Replacements in a nanobody against Trafficking protein particle complex subunit 2-like protein

A tyrosine on a helix of the target, an arthropod Trafficking protein particle complex subunit 2-like protein, stood among several side chains of the starting nanobody. None of these binders was made or tested, and all structures and binding effects were predicted.

Target sequence: MAACISIIAKNNSPLYIATADLDKEIELQYRVNASLDVVEEKCLQKQTPDSRDLYLGLLYATETYKIYGYVTNTKVKFIIIIDSSNTSFRENEVRTMFRNLHNLYSDAVCNPFYIPGEQLTSKNFDKNVRSIINGM

Starting nanobody: QVKLQESGGGLVQPGGSLRLSCASSVPISSLTFMGWYRQAPGKQRELVAGILRGGQILYADSVKGRFTISRDDAKNTVFLQMNSLTTEDTAVYYCNAFLLEGADLYEYWGQGTQVTVSS

Numbering ran sequentially along each chain, without an antibody scheme. That tyrosine, target Tyr30, met binder Tyr37 and Leu47 of the framework, Leu52 and Leu58 of CDR2, and Asn96 and Phe98 of CDR3. Nearby, binder Arg53 formed salt bridges with target Asp37 and Glu40, and binder Glu107 with target Arg31. Each step made replacements in the reference, the best binder up to that point, and was compared with it.

The first variant carried p.Phe33Trp, p.Ala103Thr and p.Glu107Thr, and its predicted affinity fell far below the reference. In CDR1, Phe33 had packed on target Asn33 and Ala34; in CDR3, Ala103 had rested on target Glu41 and Glu107 had paired with target Arg31. The variant could not be placed reliably. A bulkier ring or the lost charge may have contributed, but the three effects could not be separated, and none of the replacements was kept.

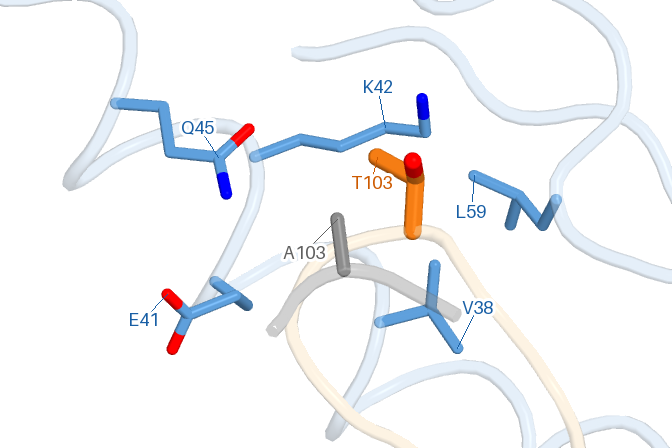
p.Ala103Thr laid onto the earlier design's pose near target Val38, Glu41 and Lys42, with the old side chain gray, the new one orange and target residues blue. In every panel, a dashed line is a polar contact in that particular model; the text counts only contacts that most of the models share.

With p.Gly102Asn in CDR3, modelled binding was diminished. Glycine had only grazed target Glu41 and Gln45. Asparagine hydrogen-bonded to Gln45, while binder Leu100 and the Ala103 backbone gained contacts with Glu41. These additions did not explain the decline; perhaps the loop needed glycine's backbone freedom. Gly102 stayed.

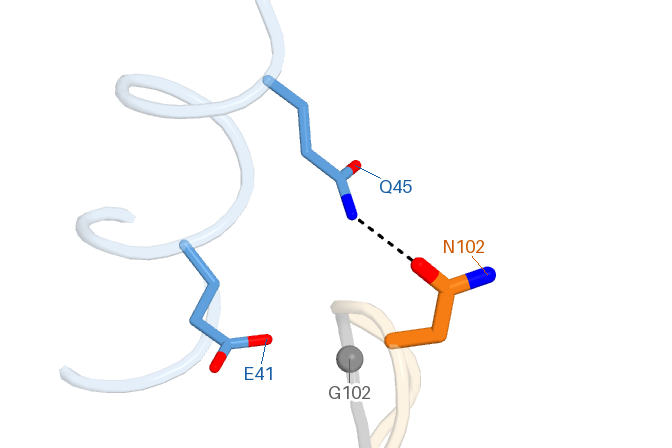
p.Gly102Asn beside target Glu41 and Gln45.

Computed affinity was roughly maintained following p.Gln56Ser. Neither side chain at this CDR2 position held a steady contact with the target, which probably made the shortening harmless. The reference did not change.

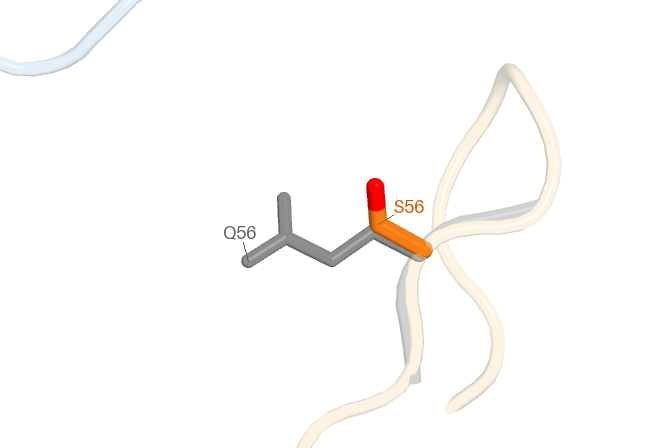
p.Gln56Ser, with no target residue close enough to draw.

The replacement p.Leu52Ile strengthened predicted binding. Both isomers packed from CDR2 on target Tyr30 and Asn33. Next door, binder Arg53 gave up packing on target Asp37, kept that salt bridge and gained packing on target Asn12. Isoleucine branches closer to the backbone and may have seated the loop better, though the contacts alone did not establish this. The variant became the reference.

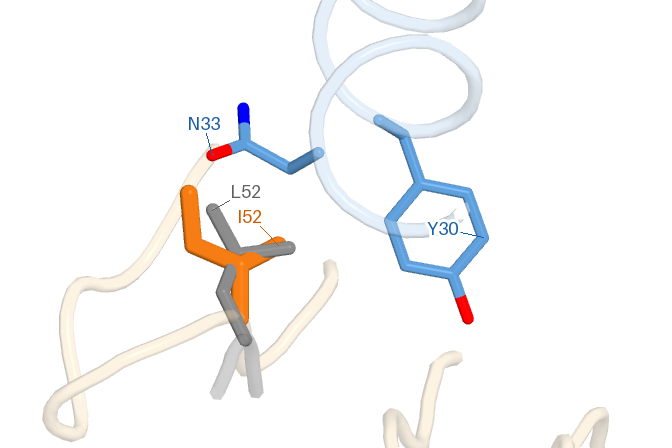
p.Leu52Ile beside target Tyr30 and Asn33.

Variant p.Ala103Met approximately matched the reference in predicted affinity. Alanine had touched only target Glu41, whereas methionine also reached Lys42 and Gln45. Covering these flexible polar side chains with a longer nonpolar one apparently earned little, and it was not retained.

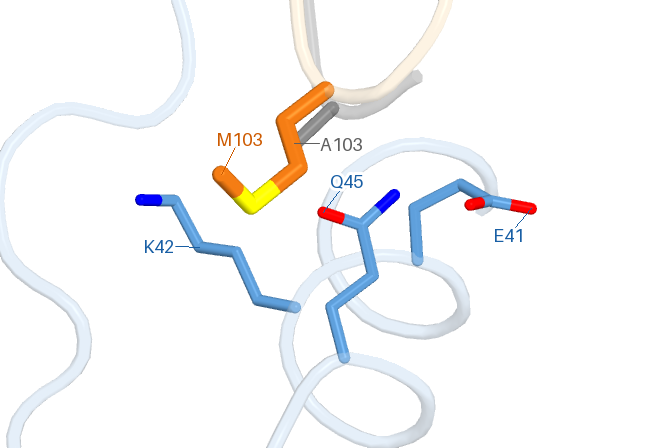
p.Ala103Met beside target Glu41, Lys42 and Gln45.

In the mutant combining p.Arg53Pro, p.Leu58Lys and p.Leu105Pro, expected binding was greatly diminished. Arg53 had supplied the salt bridge to target Asp37, binder Leu58 had packed on target Gln29 and Tyr30, and Leu105 in CDR3 had covered target Ala34, Val38 and Tyr60. No dependable pose emerged. Prolines restrict the backbone and lysine brings charge to a packing position, so any of the three might have done harm. All were dropped.

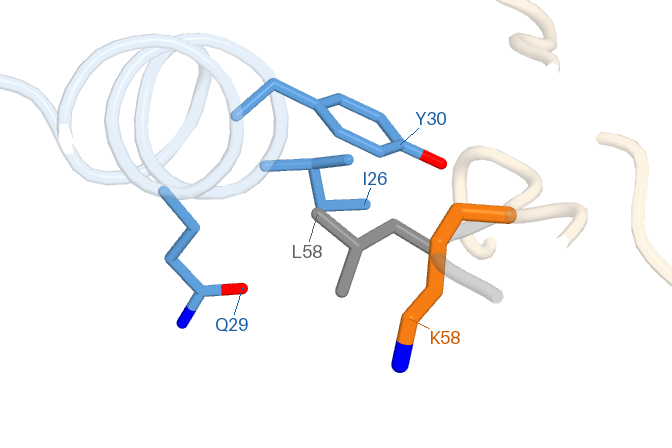
p.Leu58Lys near target Ile26, Gln29 and Tyr30.

Modelled affinity decreased sharply following p.Ile52Tyr, p.Gly102Ser and p.Leu105Ile. Ile52 had lain against target Tyr30 and Asn33, Gly102 had skimmed target Glu41 and Gln45, and Leu105 had occupied the patch around target Val38. With no trustworthy complex, the new contacts were unknown. Tyrosine may have crowded position 52, or the CDR3 changes may have reshaped that loop. The reference stood.

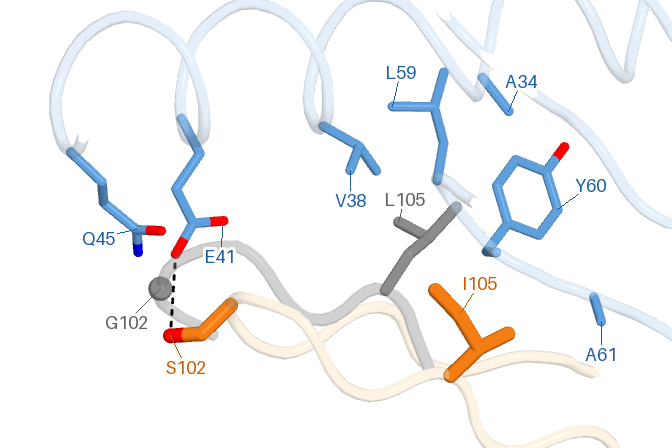
p.Leu105Ile and p.Gly102Ser near target Ala34, Val38, Glu41, Gln45 and Tyr60.

The replacement p.Asn96Asp strengthened computed binding. Aspartate preserved this CDR3 position's hydrogen bond to target Tyr30 and also packed against it. A carboxylate accepts hydrogen bonds well, and a closer fit to the tyrosine may have outweighed two losses: the hydrogen bond from binder Tyr37 to target Glu27, and the packing of binder Leu100 on target Val38. Asp96 joined Ile52 in the reference.

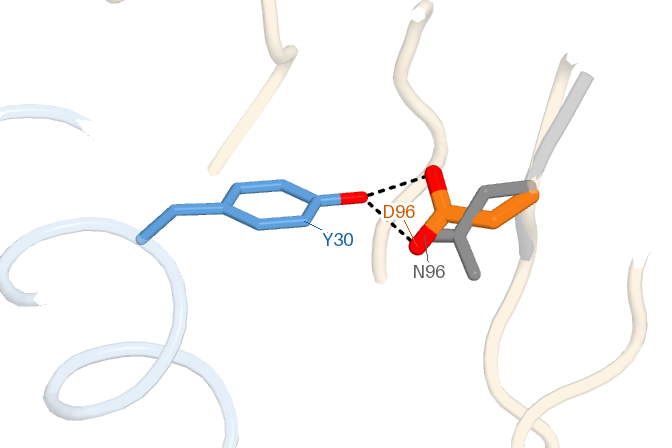
p.Asn96Asp beside target Tyr30.

The variant with p.Thr32Asn, p.Asp96Glu and p.Leu105Lys had much lower predicted affinity. Position 32 in CDR1 only brushed target Asp37, before and after. The longer Glu96 left target Tyr30 for a salt bridge with Arg31. Lys105 lost target Ala34 and Val38, packed on target Leu59 and Tyr60, and hydrogen-bonded to the backbone of target Leu58 and Leu59, but brought its positive charge close to target Lys42.

The wider interface shifted too: binder Gly35 and Tyr37 lost contacts with target Tyr30, while binder Arg45 found target Glu63. The new polar pairs probably could not offset a looser hold on the tyrosine and the charge repulsion, although no single replacement could be blamed. The variant was discarded.

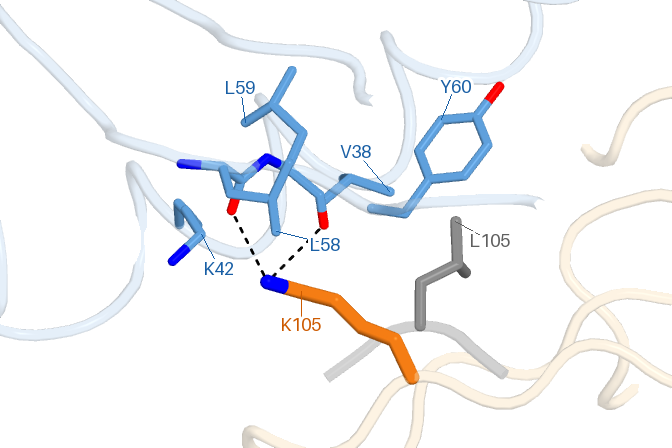
p.Leu105Lys near target Val38, Lys42, Leu59 and Tyr60, with the old binder laid onto the new pose.

In the mutant with p.Phe33Ile, p.Gly54Ser and p.Ala103Ile, modelled binding was largely preserved. Phe33 had by then been packing on target Tyr30, Asn33 and Ala34, and isoleucine kept all but Asn33. Position 54 in CDR2 had no lasting contact in either form, and Ile103 added target Lys42 to Glu41. Binder Thr32 settled on target Asp37 and the Tyr37 and Leu100 contacts lost with Asp96 returned, but Ile52 lost target Tyr30. Gains and losses may have cancelled, and the reference remained.

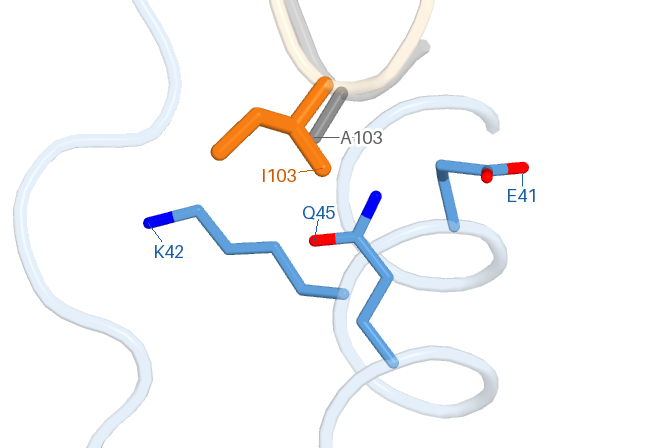
p.Ala103Ile beside target Glu41, Lys42 and Gln45.

Predicted affinity increased following p.Phe33Val, p.Asp96Asn and p.Ala103Ile. Valine, though smaller, kept all three of phenylalanine's partners, target Tyr30, Asn33 and Ala34. The restored Asn96 packed on Tyr30 and hydrogen-bonded to it through both side chain and backbone. Ile103 again spanned target Glu41 and Lys42. Binder Thr32, Tyr37 and Leu100 made the same gains as in the previous step, this time without Ile52 leaving Tyr30.

A compact residue at 33 may have let the surfaces settle together, but credit belonged to the set. In particular, the result did not show that asparagine alone was preferable to aspartate at 96. All three replacements were carried forward.

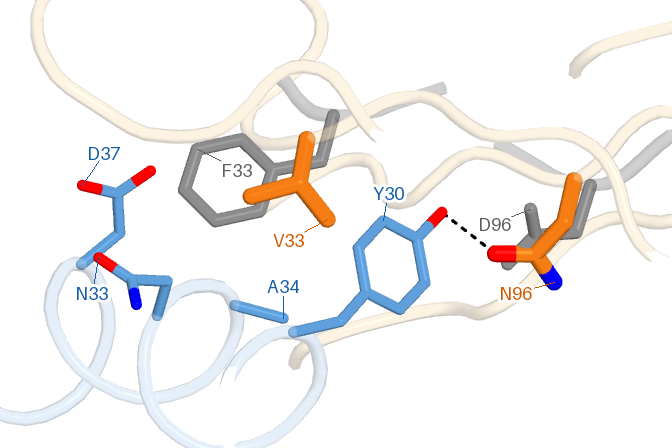
p.Phe33Val and p.Asp96Asn near target Tyr30, Asn33, Ala34 and Asp37.

The replacement p.Tyr59His left expected binding essentially unchanged. At this CDR2 position, both tyrosine and the smaller histidine made only marginal contact with target Ile26, so there was probably little to lose. Tyr59 stayed.

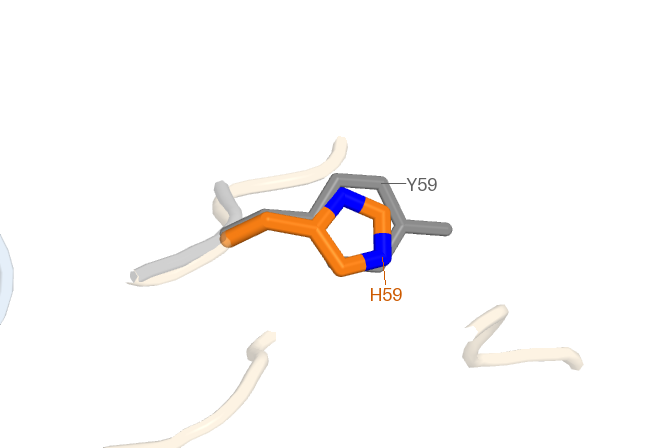
p.Tyr59His, with no target residue close enough to draw.

Variant p.Tyr59Trp was about level with the reference in computed affinity. The larger ring still only skirted target Ile26, suggesting that the position lay too far out for ring size to matter. It was not adopted.

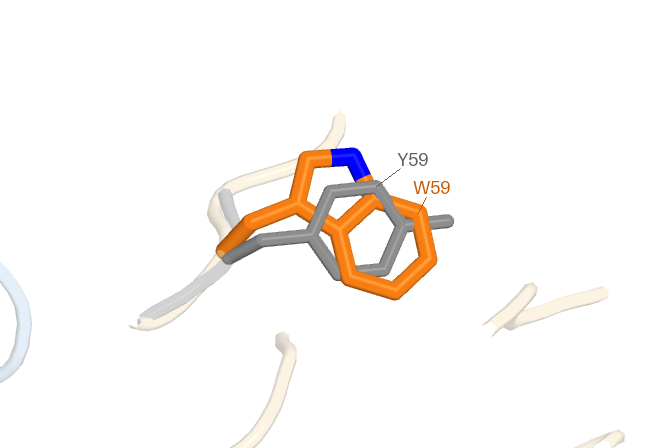
p.Tyr59Trp, with no target residue near enough to show.

With p.Glu107Gln, predicted binding was diminished. Glutamate had formed a salt bridge with target Arg31, whereas neutral glutamine, of nearly the same shape, hardly reached it. Binder Tyr37 also lost its hydrogen bond to Arg31. The negative charge seemed to hold the arginine in place for both partners, and Glu107 was kept.

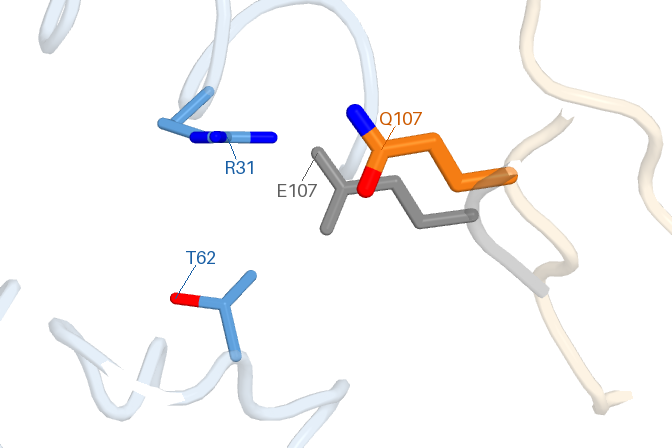
p.Glu107Gln near target Arg31 and Thr62.

Modelled affinity decreased steeply following p.Arg53Leu. Arginine had packed on target Leu36 and paired with target Asp37; with leucine, no credible pose was found. Leucine offered nonpolar surface but no charge, so the missing salt bridge was the likely cause, consistent with the earlier proline-containing variant. Arg53 was retained.

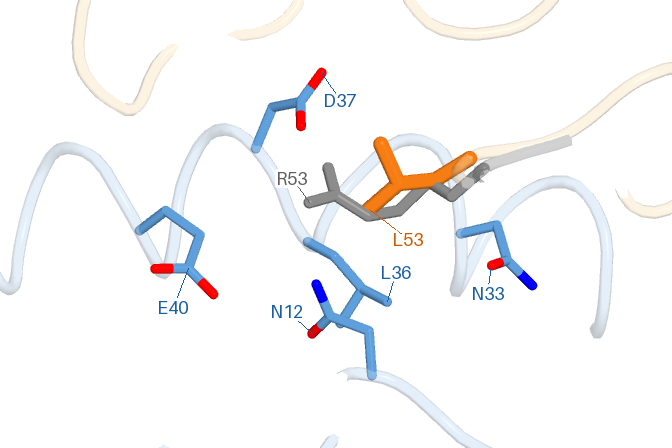
p.Arg53Leu laid onto the earlier design's pose near target Asn33, Leu36, Asp37 and Glu40.

The best design overall therefore differed from the start by p.Phe33Val, p.Leu52Ile and p.Ala103Ile, with position 96 back at asparagine. It was predicted to bind far better than the starting nanobody, and its interface was modelled with confidence.

Final nanobody: QVKLQESGGGLVQPGGSLRLSCASSVPISSLTVMGWYRQAPGKQRELVAGIIRGGQILYADSVKGRFTISRDDAKNTVFLQMNSLTTEDTAVYYCNAFLLEGIDLYEYWGQGTQVTVSS

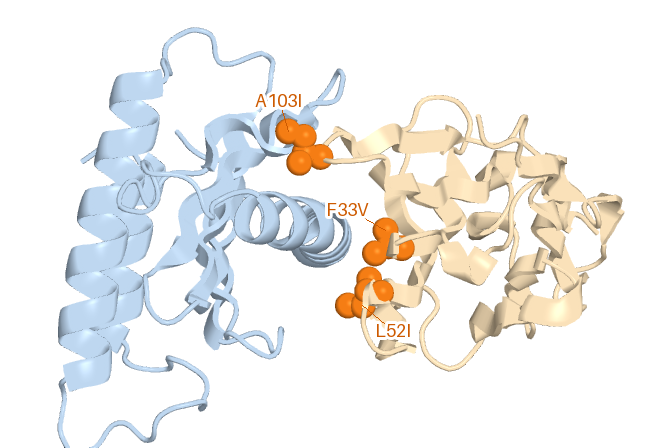
The whole final complex, with the target pale blue, the binder pale orange and the side chains that differ from the start as orange spheres.

The predictions favored a close enclosure of target Tyr30: compact branched side chains at binder positions 33 and 52, a short hydrogen-bonding asparagine or aspartate at 96, and packing from Tyr37, Leu47, Leu58 and Phe98. They favored opposite charges alongside it, binder Arg53 for target Asp37 and binder Glu107 for target Arg31. Nonpolar binder Phe98, Leu100 and Leu105 covered the target patch of Ala34, Val38 and Tyr60. Binder positions 56 and 59 tolerated the changes tried, and 103 accepted larger nonpolar residues with no demonstrated benefit of their own.

The clearest things to avoid were removing either of those charges and putting asparagine in place of binder Gly102. Larger aromatic rings at binder 33 or 52, glutamate at 96 and replacements of Leu105 also accompanied large predicted losses, but only in combinations, so they remained weaker warnings.